The target is the MmcQ-like protein of Tannerella serpentiformis: MNIEEVRDYCLKLKNAEESFPFGEDTLVFKVEGKMFLAMSLNDEDPHVAVKCDPDEALLLRDRYKAVVPAHHFNKKHWNDIYLNRDMNDHDIRRWILHSYESVILQLPAAIRRKYEYV

The starting design is an 84-residue minibinder: GNEKVMTKEDVKAAYSGDLKLQQEALVRVVRRALKSPDNEEIDTAYDAYDAWQDYALNPKSEKIYEAFMEALAKLVEVHKDDLQ

Computed backbone of the complex, before any changes:
């Protein structure tokens, strides 16, 4: 999976916004102003920082060499997922989606209602 | 020339209670911190910005405000020698 495929997938998520708040070399996706994905565009070993349920995060780090504690975010709640190791593209997309949904679940109830399934 | 990651003006803006001034200051601090070889400078800058985002979404929550203030204090502590 490459940077363009990550970008394309994130742009399909409801109200996901691409941004470069920290400079042109750091891609950030937000929903409702809250970050759910960050990645450096100039790293030789591409990886994404994503939010994850803390128990799931530990299990993923044990299961996949692709998954490590995030380098620059809270390590309890964030993983780095390397795009070119032992996790396939389908599962990488699943954990990006999980990050997006985790952010939505923590939004104030009035805002979160925009995203409820009926 | 070494540009300091966090300035006295950034501290004043981060504590101002003005969401726009706070956002602009924390974004500047993170941008500068990303160039630092010190992971603690990077980590505390990102943590303060993340906590600020929670605060901006729910500014009336006392618990979220206290978490933001705690994260901000840790960020300032890392740079205390530059600020004094």

The site combines an aromatic patch, formed by target loop residues Phe22, His72 and Phe73, with strands carrying Lys30, Lys34 and Met35. The binder meets it with helices 2 and 3, and every substitution below is in the binder. All structures and effects on binding described here are computed by a structure prediction model, not measured in a laboratory.

## Leu57→Arg

Leu57, on helix 3, rests against the target's Lys34 and Leu107. Compared with the starting design, the predicted effect of arginine is strongly negative. The mutant has no reliable placement on the target, possibly because a positive charge now sits beside Lys34 where a nonpolar side chain used to fit.

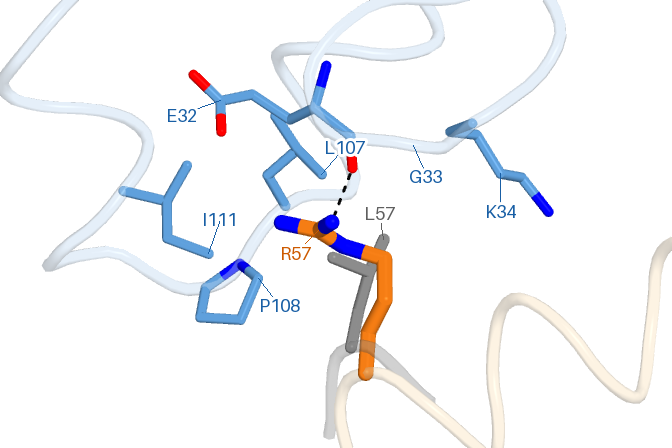
Leu57→Arg, with the old side chain in gray, the new one in orange, and target residues including Lys34, Leu107 and Pro108 in blue. In every panel, a dashed line is a polar contact in that particular model; the text counts only contacts that most of the models share.

## Leu34→Ala

The binder's Leu34, on helix 2, touches target Phe22. Trimming it to alanine has a neutral predicted effect. Alanine makes no lasting contact with the target, which suggests that the leucine contributes little. The starting design is kept.

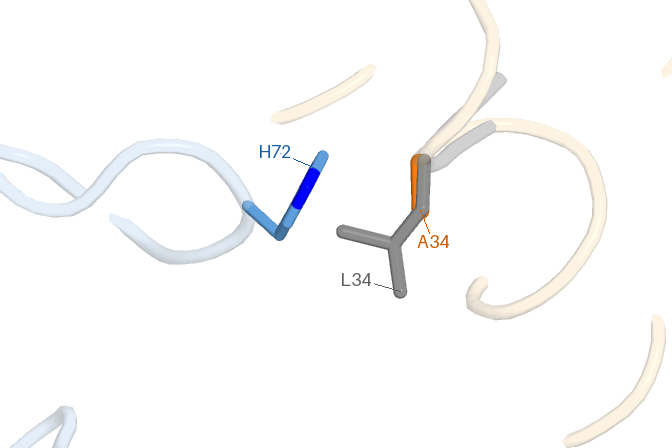
Leu34→Ala near target His72, with the old binder laid onto the new pose.

## Tyr49→Trp and Asp54→Ala

On helix 3, Tyr49 lies against the target's Phe22 and Met35 and hydrogen-bonds to its Lys30, while Asp54 forms a salt bridge with target Lys34. Together the substitutions have a large negative predicted effect, and the binding pose becomes uncertain. Tryptophan is bulkier and lacks the hydroxyl, and alanine cannot pair with a lysine, so either could be responsible.

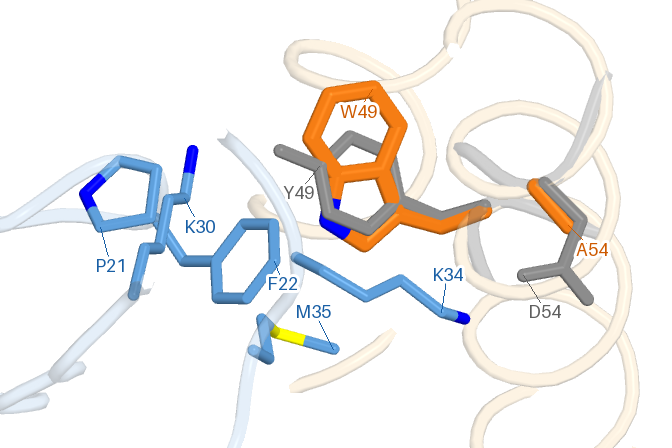
Tyr49→Trp and Asp54→Ala laid onto the earlier design's pose, with target Phe22, Lys30, Lys34 and Met35.

## Arg31→His and Tyr46→Lys

Arg31, on helix 2, hydrogen-bonds to the backbone of target Pro21 and touches Phe22. Tyr46, on helix 3, nestles among the target's Phe22, His72 and Phe73. The predicted effect is strongly negative, with no dependable pose. Burying a lysine among aromatic rings is a plausible cause, though it cannot be separated from the loss of the arginine.

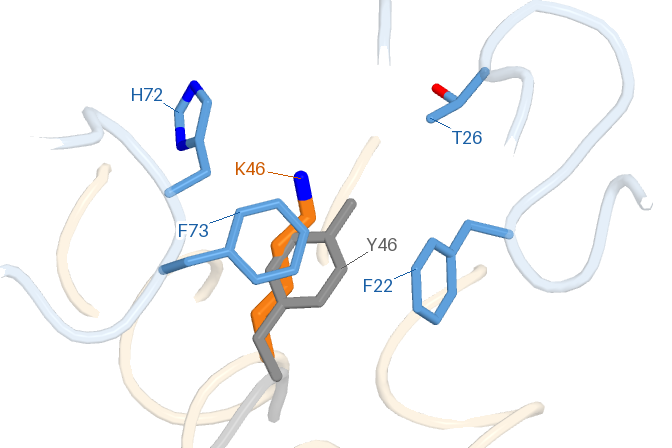
Tyr46→Lys with target Phe22, Thr26, His72 and Phe73.

## Asp43→His and Asp54→Tyr

Asp43, on helix 3, only grazes the target's His71, His72 and Lys75, whereas Asp54 pairs with target Lys34. This mutant comes out negative in the prediction, and its contacts cannot be trusted. Losing the salt bridge may matter, but position 54 again changes alongside another.

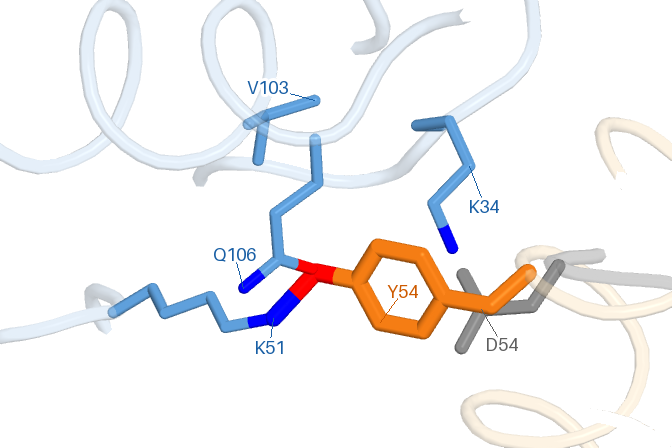
Asp54→Tyr with target Lys34, Lys51, Val103 and Gln106.

## Gln53→Glu

Gln53, on helix 3, hydrogen-bonds to the backbone of target Gly33 and leans on Lys34. With glutamate, the predicted effect is positive. Glu53 forms salt bridges with the target's Lys30 and Lys34, lies against Lys34 and Met35, and hydrogen-bonds to the Met35 backbone. The side chain hardly changes in size, so the gain probably comes from placing a negative charge between two lysines. This mutant becomes the best design so far.

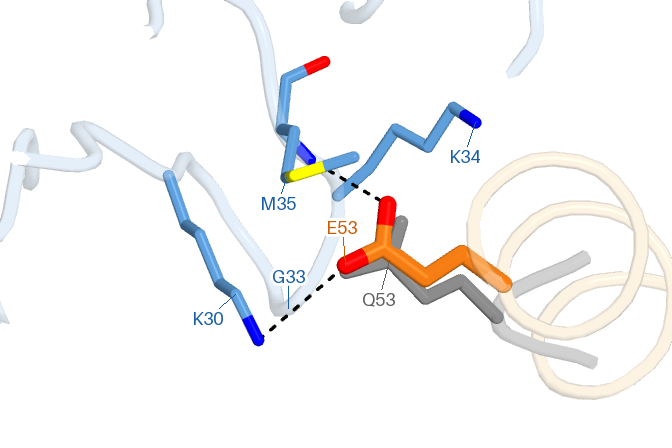
Gln53→Glu with target Lys30, Gly33, Lys34 and Met35.

## Glu53→Tyr

Tyrosine now replaces the glutamate that links the target's Lys30, Lys34 and Met35. Against the best design so far, the predicted effect is negative, and no clear pose emerges. A large neutral ring presumably cannot stand in for the carboxylate, and Glu53 stays.

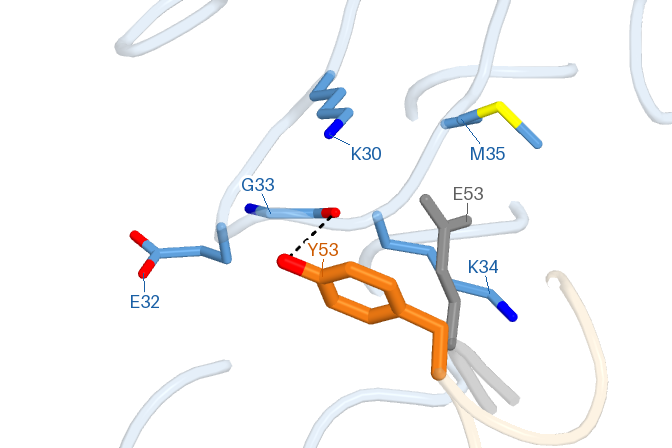
Glu53→Tyr with target Lys30, Glu32, Lys34 and Met35.

## Leu57→Tyr

Here Leu57, in contact with target Lys34 and Leu107, becomes aromatic. A large negative predicted effect follows, and the model cannot settle on a placement. Since tyrosine is uncharged, repulsion alone cannot explain both mutants at this position. More likely the space suits a compact nonpolar side chain, and both arginine and tyrosine are too large or too polar.

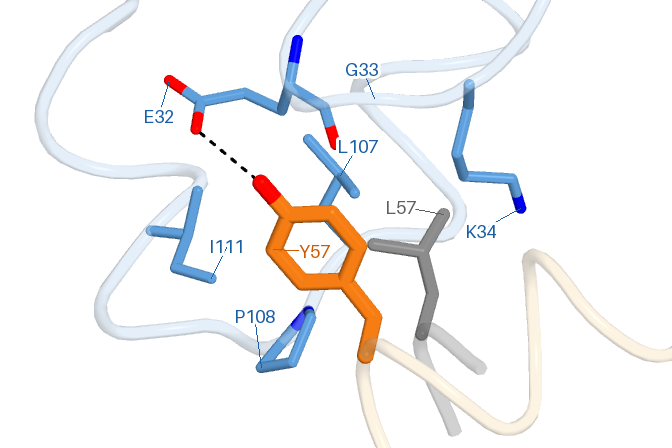
Leu57→Tyr with target Lys34, Leu107, Pro108 and Ile111.

## Gln23→His

Gln23, on helix 2, just brushes target Lys30. The predicted effect of histidine is neutral. Its contact with Lys30 is equally faint, as might be expected at the rim of an interface, and the substitution is not kept.

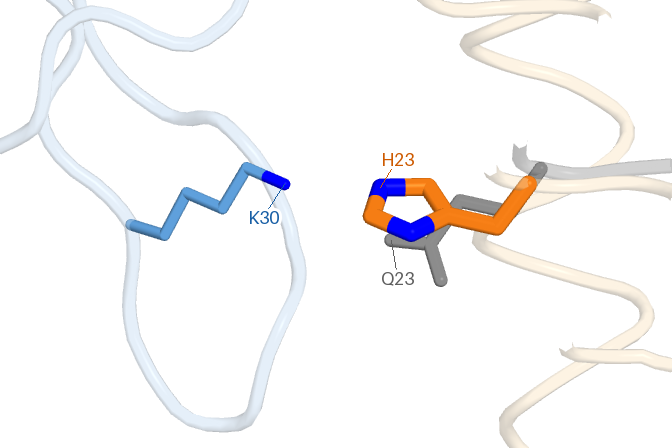
Gln23→His beside target Lys30.

## Val27→Phe

In the best design so far, Val27 on helix 2 sits against target Phe22. Phenylalanine has a negative predicted effect, even though it reaches both Pro21 and Phe22. Elsewhere, binder Leu34 gains contact with target His72, and binder Leu57 with target Pro108. However, Glu53 loses its salt bridge to target Lys30, and binder Asp47 its hydrogen bond to the backbone of target Asn74. The ring may shift the binder enough to trade a valuable charge pair for less useful packing.

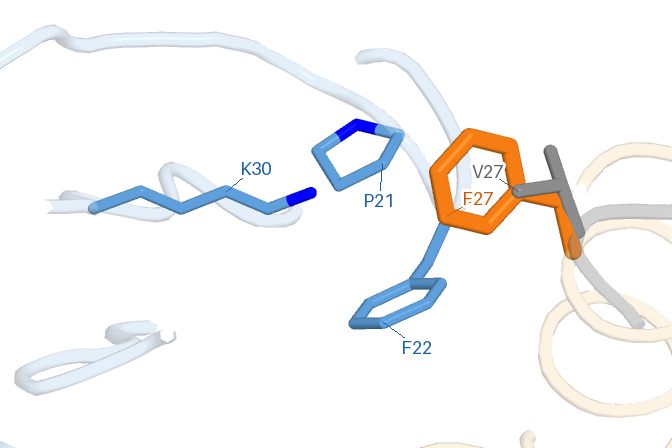
Val27→Phe with target Pro21, Phe22 and Lys30.

## Asp54→Glu and Asn58→Met

Asp54 holds its salt bridge to target Lys34, and Asn58, in the loop after helix 3, scarcely reaches target Pro108. For the pair, the predicted effect is negative. Met58 now presses against Pro108, but Glu54 keeps only marginal contact with Lys34. The bridge seems to depend on side-chain length as well as charge, although the methionine could share the blame.

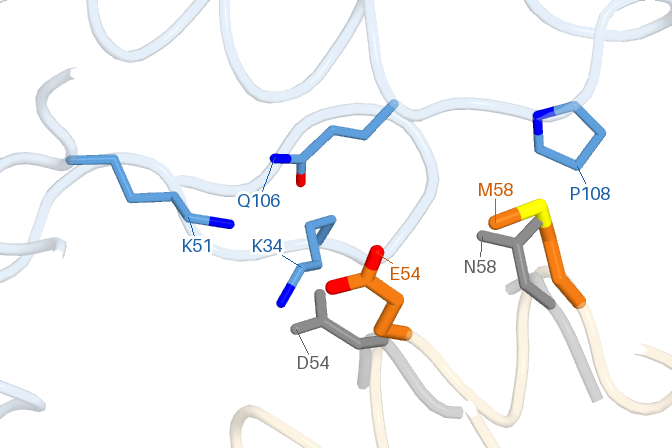
Asp54→Glu and Asn58→Met with target Lys34, Lys51, Gln106 and Pro108.

## Val27→Glu

Val27, still against target Phe22, is this time exchanged for an acid. The predicted effect is strongly positive, making this the best design so far. Glu27 touches the target's Pro21 and Phe22, as phenylalanine does, and the Asp47 hydrogen bond is again lost, so those contacts do not explain the gain. Glu53 keeps its bridge to target Lys30, however, and a further negative charge near that lysine may help without forming a bridge of its own.

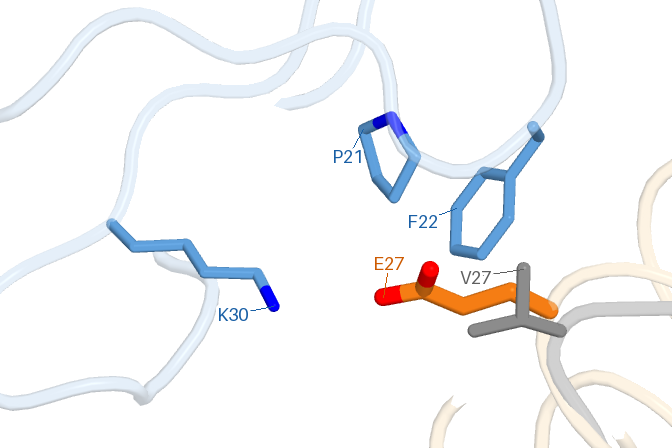
Val27→Glu with target Pro21, Phe22 and Lys30.

## Tyr46→Phe and Asp50→Gly

Tyr46 occupies the target's aromatic patch, and Asp50, a turn further along helix 3, holds target Lys34 through a salt bridge and a backbone hydrogen bond. The combined predicted effect is neutral, and the pair is not carried forward. Phe46 keeps the aromatic contacts and adds target Met35. Gly50 makes no stable contact, and Glu53 loses its bridge to Lys34. A gain may be cancelling a loss, or both substitutions may matter little.

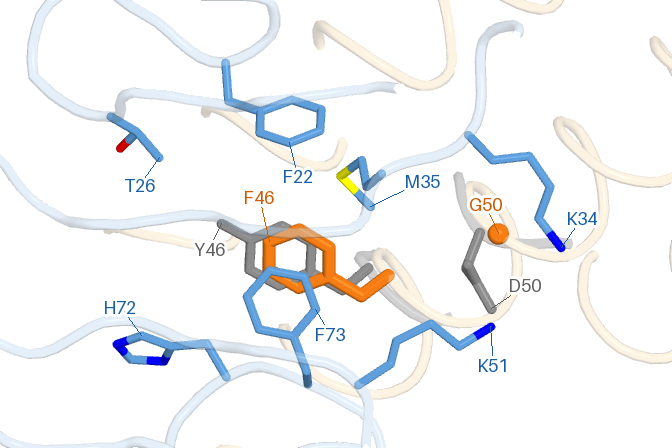
Tyr46→Phe and Asp50→Gly with target Phe22, Lys34, Met35, His72 and Phe73.

## Asp43→Val and Tyr46→Phe

Asp43 skims the target's His71, His72 and Lys75, next to where Tyr46 meets Phe22, His72 and Phe73. Changing both gives a large positive predicted effect, and this becomes the best design so far. Val43 settles against target His72, Phe46 retains the tyrosine's partners, and binder Asn39 gains a hydrogen bond to the backbone of target His71. Removing a charge and a hydroxyl probably makes this face easier to bury against the rings, but neither substitution is tested alone.

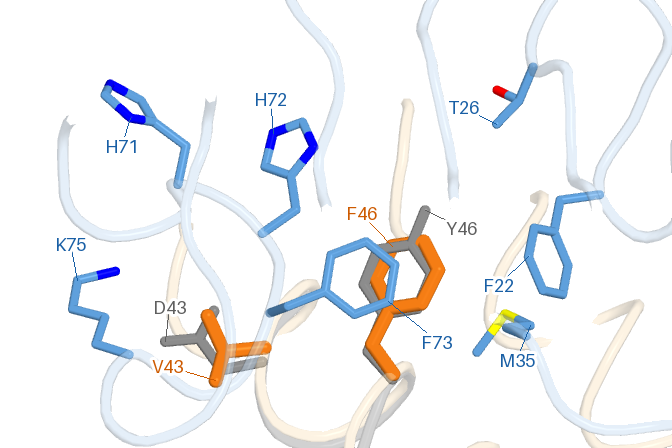
Asp43→Val and Tyr46→Phe with target Phe22, His71, His72 and Phe73.

## Arg31→Lys

At this stage Arg31 lies along target Phe22 without its earlier hydrogen bond. Lysine is neutral in its predicted effect. It touches the target's Phe22 and Gly23, suggesting that either long side chain can supply the packing. Arginine is retained.

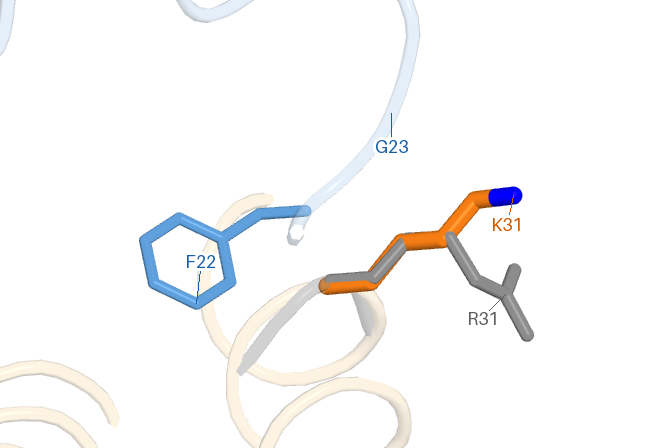
Arg31→Lys with target Phe22 and Gly23.

## Val43→Leu

Val43 contacts target His72, and leucine enlarges it by one carbon. The predicted effect is neutral. Leu43 reaches target Phe73 as well as His72, but the smaller side chain is apparently enough, and valine stays.

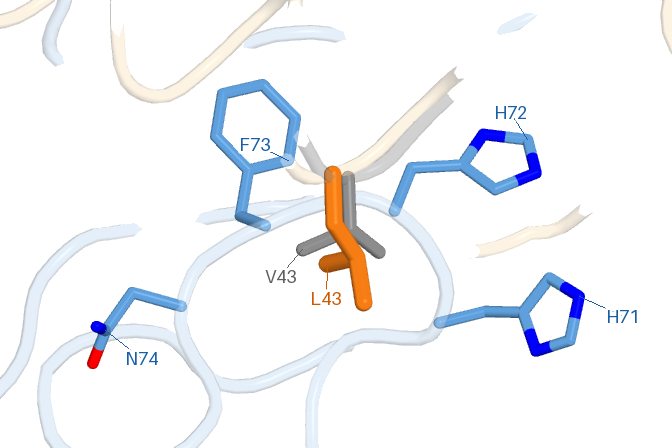
Val43→Leu with target His71, His72, Phe73 and Asn74.

## What the predictions favor

The best design overall carries Val27→Glu, Asp43→Val, Tyr46→Phe and Gln53→Glu. It ranks far above the start in predicted binding, and its interface is modelled with confidence.

Its sequence is: GNEKVMTKEDVKAAYSGDLKLQQEALERVVRRALKSPDNEEIVTAFDAYDAWEDYALNPKSEKIYEAFMEALAKLVEVHKDDLQ

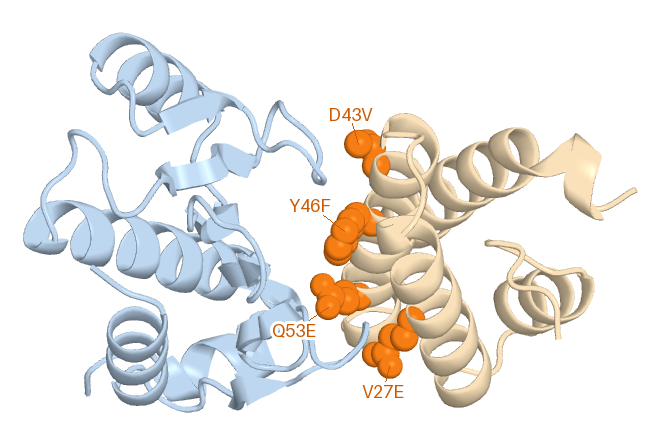
The whole final complex, with the target in pale blue, the binder in pale orange, and side chains that differ from the start as orange spheres.

Over the target's aromatic patch, the predictions favor a largely nonpolar surface. Binder Phe46 meets Phe22, His72 and Phe73, while Ile42 and a valine or leucine at position 43 cover His72. Binder Val30 and an arginine or lysine at position 31 flank Phe22, and Tyr49 links that ring to the target's Lys30 and Met35. Binder positions 23 and 34 tolerate the substitutions tried.

Around the target's lysines, the predictions favor acids. The clearest evidence is for glutamate at binder position 53, bridging Lys30 and Lys34, and at position 27, beside Pro21 and Phe22. Binder Asp50 pairs with target Lys34 and Lys51, though it can be lost without net predicted cost when Tyr46→Phe accompanies the change. Asp54 looks worth keeping, with the caveat that it is only ever replaced alongside another residue.

The predictions disfavor aromatic rings at binder positions 27 and 53, and larger, more polar replacements for Leu57, which ends up against target Lys34 and Pro108. Lysine at position 46 and tryptophan at 49 also look risky, although each is seen only in a double mutant.